# Designing a minibinder against an OmpA-OmpF porin

The target is an OmpA-OmpF porin of the OOP family from Marinagarivorans, possibly a single domain of it.

Target sequence: MNYVSINGERYEKRLLDLATTYTTGRGEGELSKKEVLSLITCAKDGMSVTEPELKTLYFIRQNFNFSRAAIELFDAQMLTL

Starting binder: SRQIQRAAKQIIKQARALAKELRRKHPSDSEKYKILKIKIDFLIDATADSPGKTALYRRVLRRLEKAVN

Here is the predicted structure of the unmutated complex.
């Protein structure tokens, strides 16, 4: 299944799974700059970002922890996709 | 930052262009509207401590929403 439903909204499963994987296990439980690059690359998939992908990235920004450097990269990417 | 400020200017430009296109009854992709709405909502959240900026972004969003209706 390509989507996950959260509070009646559909989100891209593979992006949520990546963010969850990156913030689980060893480490600080936060997304690094490198992991943000990986998320963005996955969302683009060689094509323009879709509305569900962008919505999912916004959800991730709101609900996951980021390193300081990762925030700046993510926010800039979010606005230019 | 400067990168975000440049991106914000481009989003405002794109939203104004889409609103103008819609008023001329040239149909635009609902995906394009949805994408710009998400970006503008994100800008409003990111600039919550700058009332002048958030007011600008809300005005741009309202103009775009009117053009869709």
């Amino acid at each position: 299944m390509n989507y996950v439903s959260i509070n009646g909204e559909r989100y891209e499963k593979r992006l949520l799974d990546l963010a969850t994987t990156y913030t689980t296990g060893r480490g600080e439980g936060e997304l690094s700059k490198k992991e943000v690059l990986s998320l963005i690359t996955c969302a683009k998939d060689g094509m323009s970002v879709t509305e569900p992908e962008l919505k999912t990235l916004y959800f991730i920004r709101q609900n996951f922890n980021f390193s300081r450097a990762a925030i700046e990269l993510f926010d800039a990417q979010m606005l230019t996709l | 930052s400067r990168q975000i400020q440049r991106a914000a200017k481009q989003i405002i430009k794109q939203a104004r262009a889409l609103a103008k296109e819609l008023r001329r009854k040239h149909p635009s992709d609902s995906e394009k509207y949805k994408i710009l709405k998400i970006k503008i909502d994100f800008l409003i959240d990111a600039t919550a401590d700058s009332p002048g900026k958030t007011a600008l972004y809300r005005r741009v969003l309202r103009r775009l929403e009117k053009a869709v209706n």

All structures and outcomes here are computed predictions, not measurements.

## Around target Y58

Trial 1 changes the binder from K to G at position 25 and D to N at position 41. The pair seems to help predicted binding and enters the working design. Position 25, in a loop, has no lasting target contact with either residue. On helix 2, N41 keeps the backbone hydrogen bond to target Y58 and now packs against it, while binder K39 loses target L79. A neutral amide may suit the aromatic ring better than a charge, but neither change is tested alone.

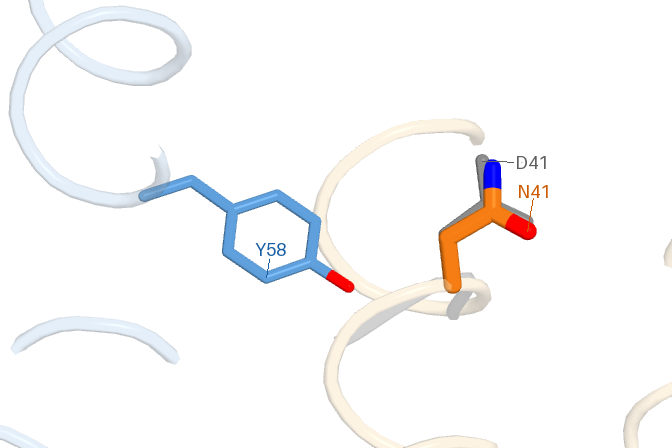
D to N at position 41 beside target Y58, with the old side chain gray, the new one orange and target residues blue. The close-ups each come from a single predicted structure, whose polar contacts are dashed; a bond that most other predictions lack is treated as absent in the text.

In trial 2, D to R at position 45, compared with the working design, is predicted to reduce affinity sharply. D45 hydrogen-bonds to target Y58, whereas R45 bonds to and rests against target Q62. Binder N41 also loses its backbone bond to Y58. The new partner apparently cannot replace the short carboxylate's hold on the tyrosine.

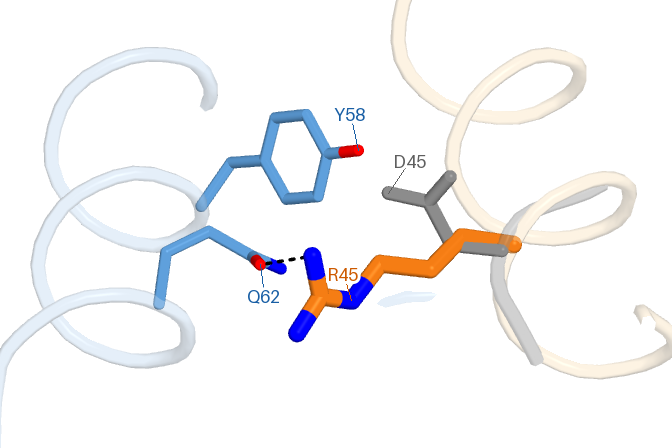
D to R at position 45, with target Y58 and Q62.

## Helix 1 and the end of helix 2

Following A to V at position 7 in trial 3, the modelled complex shows greatly impaired binding. Both residues pack against target L79, but with valine present, binder I11 loses its own contact there. The branched side chain may hold helix 1 away from the target.

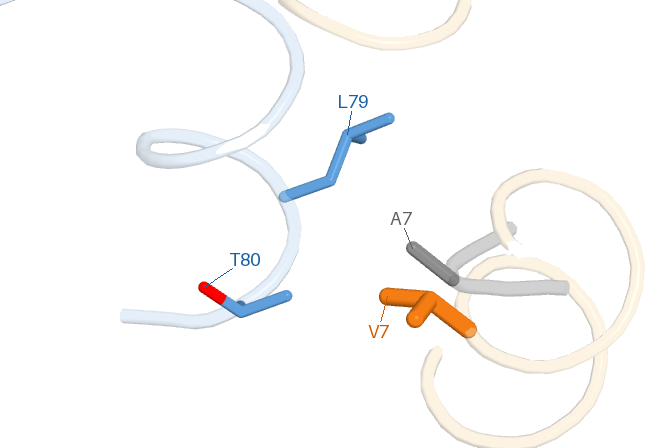
A to V at position 7, with target L79 and T80.

Trial 4 combines Q to V at position 3 with D to Q at position 45, which seems to hurt predicted binding badly. Q3 only grazes target A76, and V3 grazes A76 and T80. Q45 brushes target Y58, R61 and Q62 without the aspartate's hydrogen bond, and binder N41 again loses its backbone bond. The echo of trial 2 suggests position 45, though V3 may contribute.

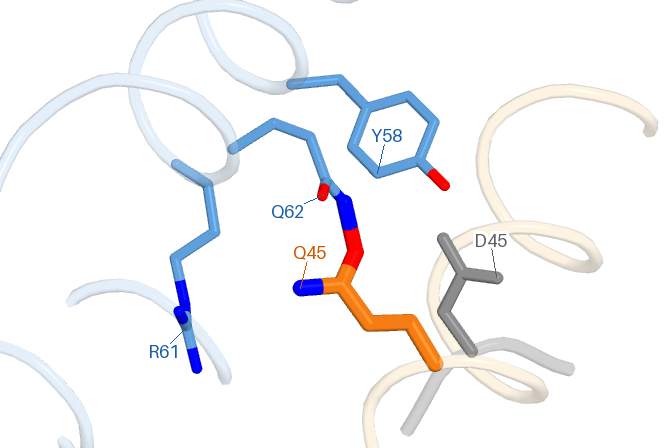
D to Q at position 45, with target Y58, R61 and Q62.

In trial 5, I to M at position 4 with A to I at position 7 is predicted to reduce affinity relative to the working design. Both positions keep target L79, while M4 adds target A76 and I7 adds T80. The extra contacts bring no benefit, perhaps because the larger residue crowds position 7.

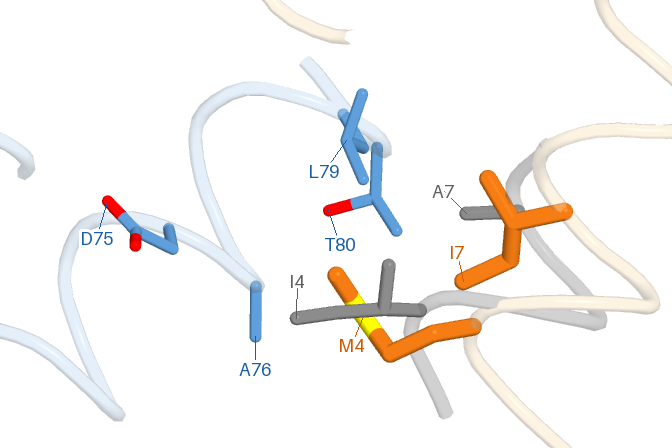
I to M at position 4 and A to I at position 7, with target D75, A76, L79 and T80.

After A to M at position 7 in trial 6, the computed complex shows much weaker binding. M7 reaches target T80 as well as alanine's partner, L79. Methionine is flexible and unbranched, so size seems a likelier problem here than branching alone.

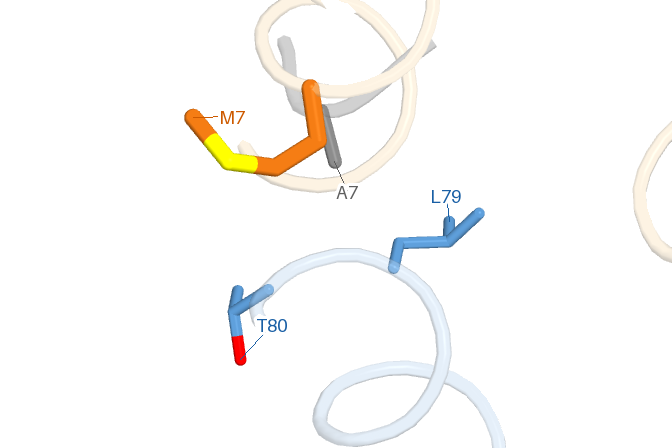
A to M at position 7, with target L79 and T80.

Trial 7, I to L at position 12, seems to do nothing to predicted binding, so I12 stays. Neither of these similar hydrophobic residues makes steady contact with the target from this spot on helix 1.

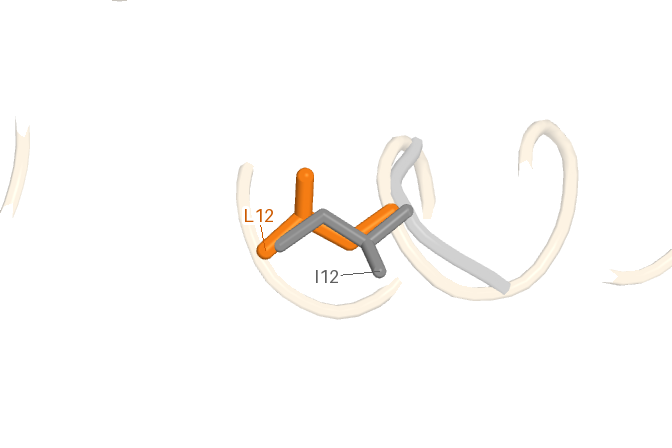
I to L at position 12, with no target residue near enough to draw.

## Along helix 2

In trial 8, F to H at position 42 with D to P at position 45 is predicted to reduce affinity severely. F42 lies against target Y58, D75, M78 and L79, and D45 bonds to Y58, but the variant cannot be placed reliably on the target. Histidine brings polarity to a largely hydrophobic patch, while proline removes the carboxylate and can distort a helix. Either could be responsible.

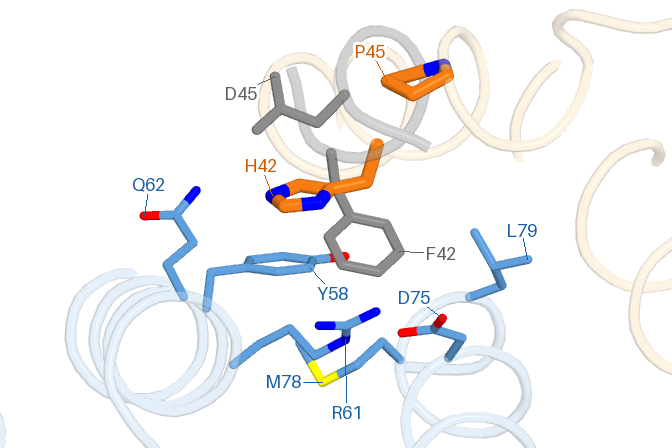
F to H at position 42 and D to P at position 45, with target Y58, R61, Q62, D75, M78 and L79.

Following I to K at position 35 in trial 9, the modelled complex shows improved binding, and K35 joins the working design. Like isoleucine, lysine packs against target E51 and L54, but it also hydrogen-bonds to the backbone of target V49 and L81, both in loops. Binder K39 regains target L79. Lysine probably fits because its hydrocarbon stem preserves the packing while its amine reaches backbone oxygens.

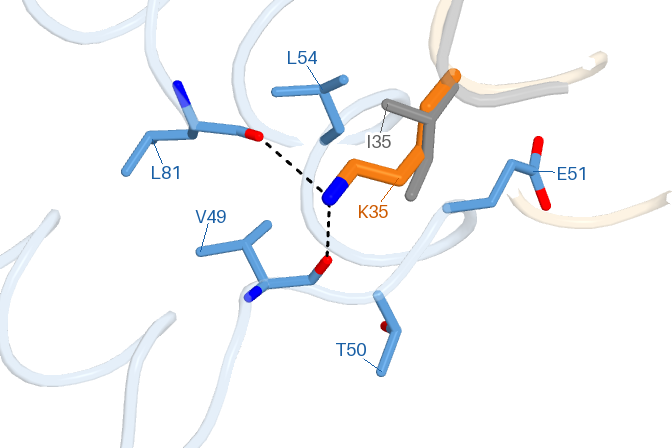
I to K at position 35, with target V49, T50, E51, L54 and L81.

Trial 10 makes I to V at position 11 and F to L at position 42. Together they seem to help predicted binding, and both are carried forward. V11 still meets target L79, and L42 retains phenylalanine's partners, target Y58, D75, M78 and L79. Elsewhere, binder I4 loses target L79, binder I38 loses target E51, and binder N41 loses its backbone bond to target Y58. Smaller hydrophobic residues may settle more comfortably, but the contacts do not explain the gain or show which change provides it.

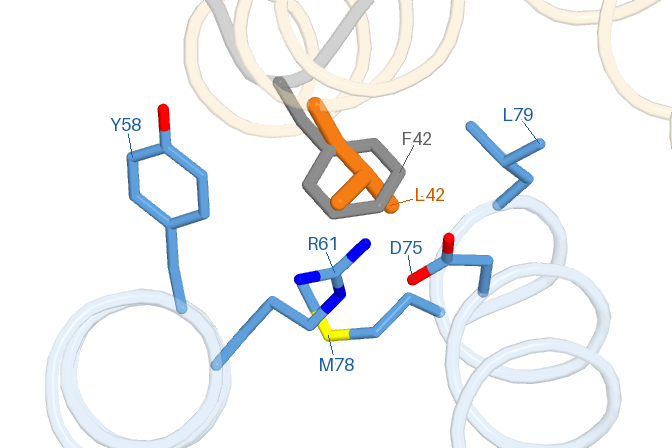
F to L at position 42, with target Y58, R61, D75, M78 and L79.

## Near target E51 and the surrounding binder surface

In trial 11, K to R at position 20 is predicted to preserve the working design's affinity and is not adopted. This helix 1 position keeps its positive charge and has no steady target contact either way.

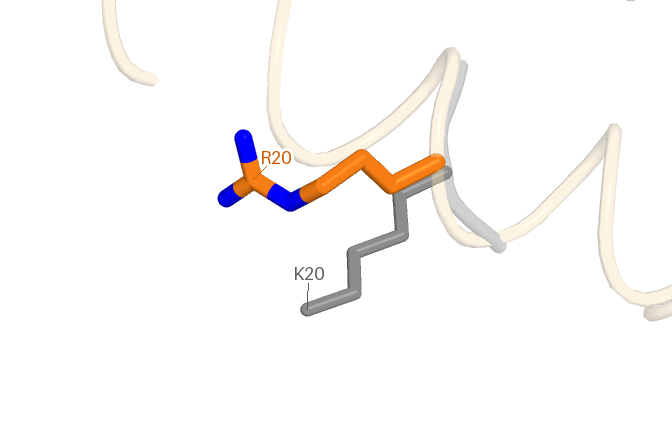
K to R at position 20, with no target residue within drawing range.

After K to H at position 34 and I to L at position 40 in trial 12, the modelled complex shows essentially unchanged binding, and neither is kept. H34 packs against target E51 as lysine does, position 40 stays out of contact, and binder L42 picks up target R61. A full positive charge at position 34 appears dispensable despite the neighboring glutamate.

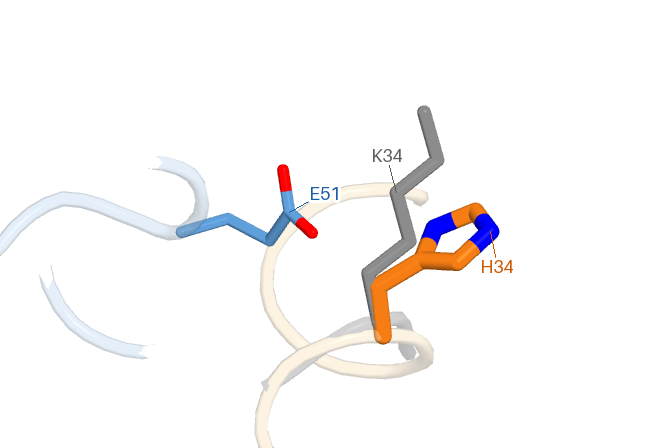
K to H at position 34, with target E51.

Trial 13 pairs Q to E at position 5 with I to Q at position 44. This seems to make little difference to predicted binding, and the working design stands. Neither position engages the target before or after, which may be why added charge and polarity are tolerated.

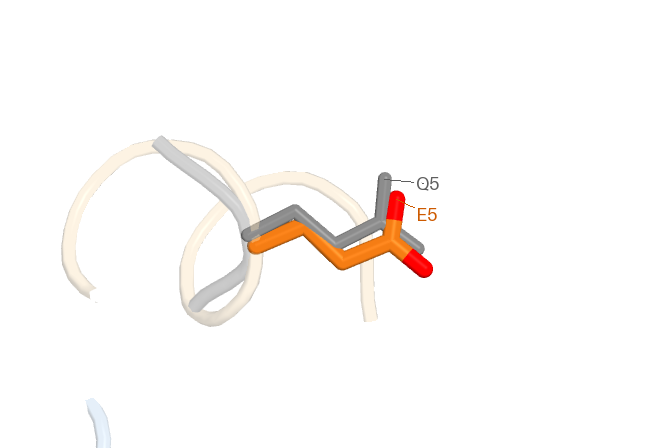
Q to E at position 5, with no target residue close enough to show.

In trial 14, A to G at position 7 with E to M at position 31 is predicted to leave affinity about the same, and the pair is set aside. G7 keeps only a faint touch on target L79. M31 gives up glutamate's hydrogen bond to the backbone of target E51 but packs against T50 and E51. Binder S1 and I4 gain target E72 and D75, respectively. Gains and losses may cancel.

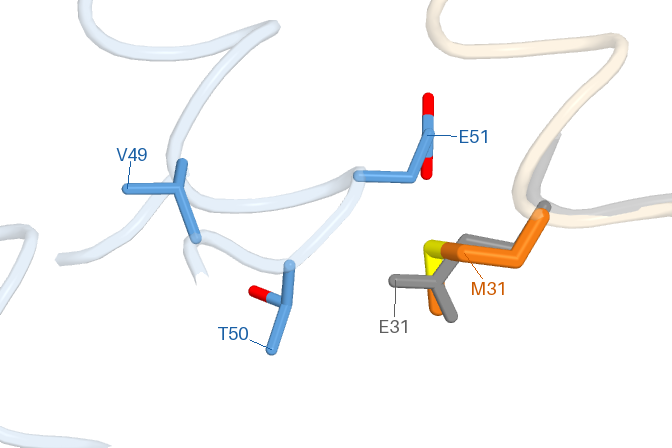
E to M at position 31, with target V49, T50 and E51.

## Facing target L79 and L81

Following A to Y at position 8 and K to M at position 39 in trial 15, computed binding is greatly impaired. A8 only skims target L79, while K39 lies against target L54, L79 and L81. The variant has no dependable pose, so its contacts are unknown. Tyrosine may be too bulky, or lysine's amine may be missed.

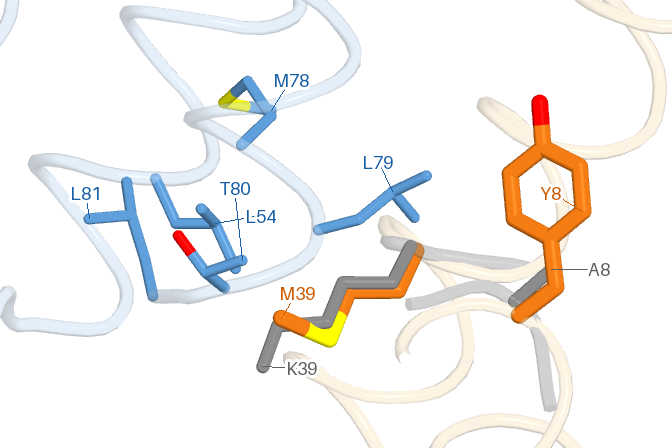
K to M at position 39 and A to Y at position 8, with target L54, M78, L79, T80 and L81.

Trial 16, A to N at position 7 with K to P at position 39, seems to hurt predicted binding heavily. A7 and K39 both rest on target L79, but the variant's placement is too uncertain to assign new contacts. Asparagine puts a larger, polar group beside that leucine, and proline probably disrupts helix 2. Their effects cannot be separated.

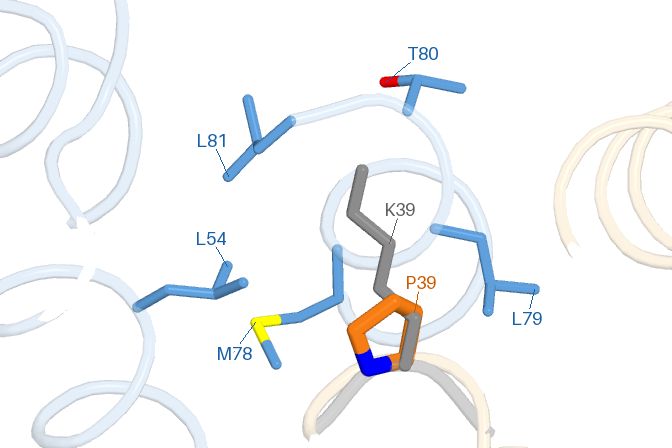
K to P at position 39, overlaid on the earlier design's pose, with target L54, M78, L79, T80 and L81.

## What the target wants from a binder

The best design comes from trial 10 and carries V11, G25, K35, N41 and L42. It is predicted to bind far better than the start, with a confidently modelled interface.

Final binder: SRQIQRAAKQVIKQARALAKELRRGHPSDSEKYKKLKIKINLLIDATADSPGKTALYRRVLRRLEKAVN

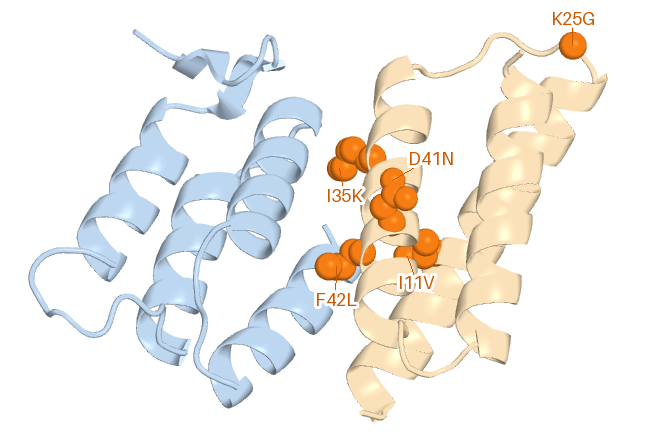
The whole final complex, with the target pale blue, the binder pale orange and side chains that differ from the start as orange spheres.

The predictions favor a binder whose helix 2 carries most of the interface, with modest hydrophobic residues covering target L54, Y58, M78 and L79. Binder I38, L42, L43 and the stem of K39 provide that surface, though positions 38 and 43 are never varied. Helix 1 adds I4 against target A76, and A7 and V11 against target L79.

Among polar contacts, the predictions favor binder K35 reaching the backbone of target V49 and L81, and binder D45 hydrogen-bonding to target Y58 with binder N41 packed alongside. Binder positions 31 and 34, near target E51, appear more forgiving.

They disfavor anything larger than alanine at binder position 7 and the replacements tried for D45. Proline in helix 2, histidine at position 42, tyrosine at position 8 and methionine at position 39 also look risky, although each appears only in a paired change.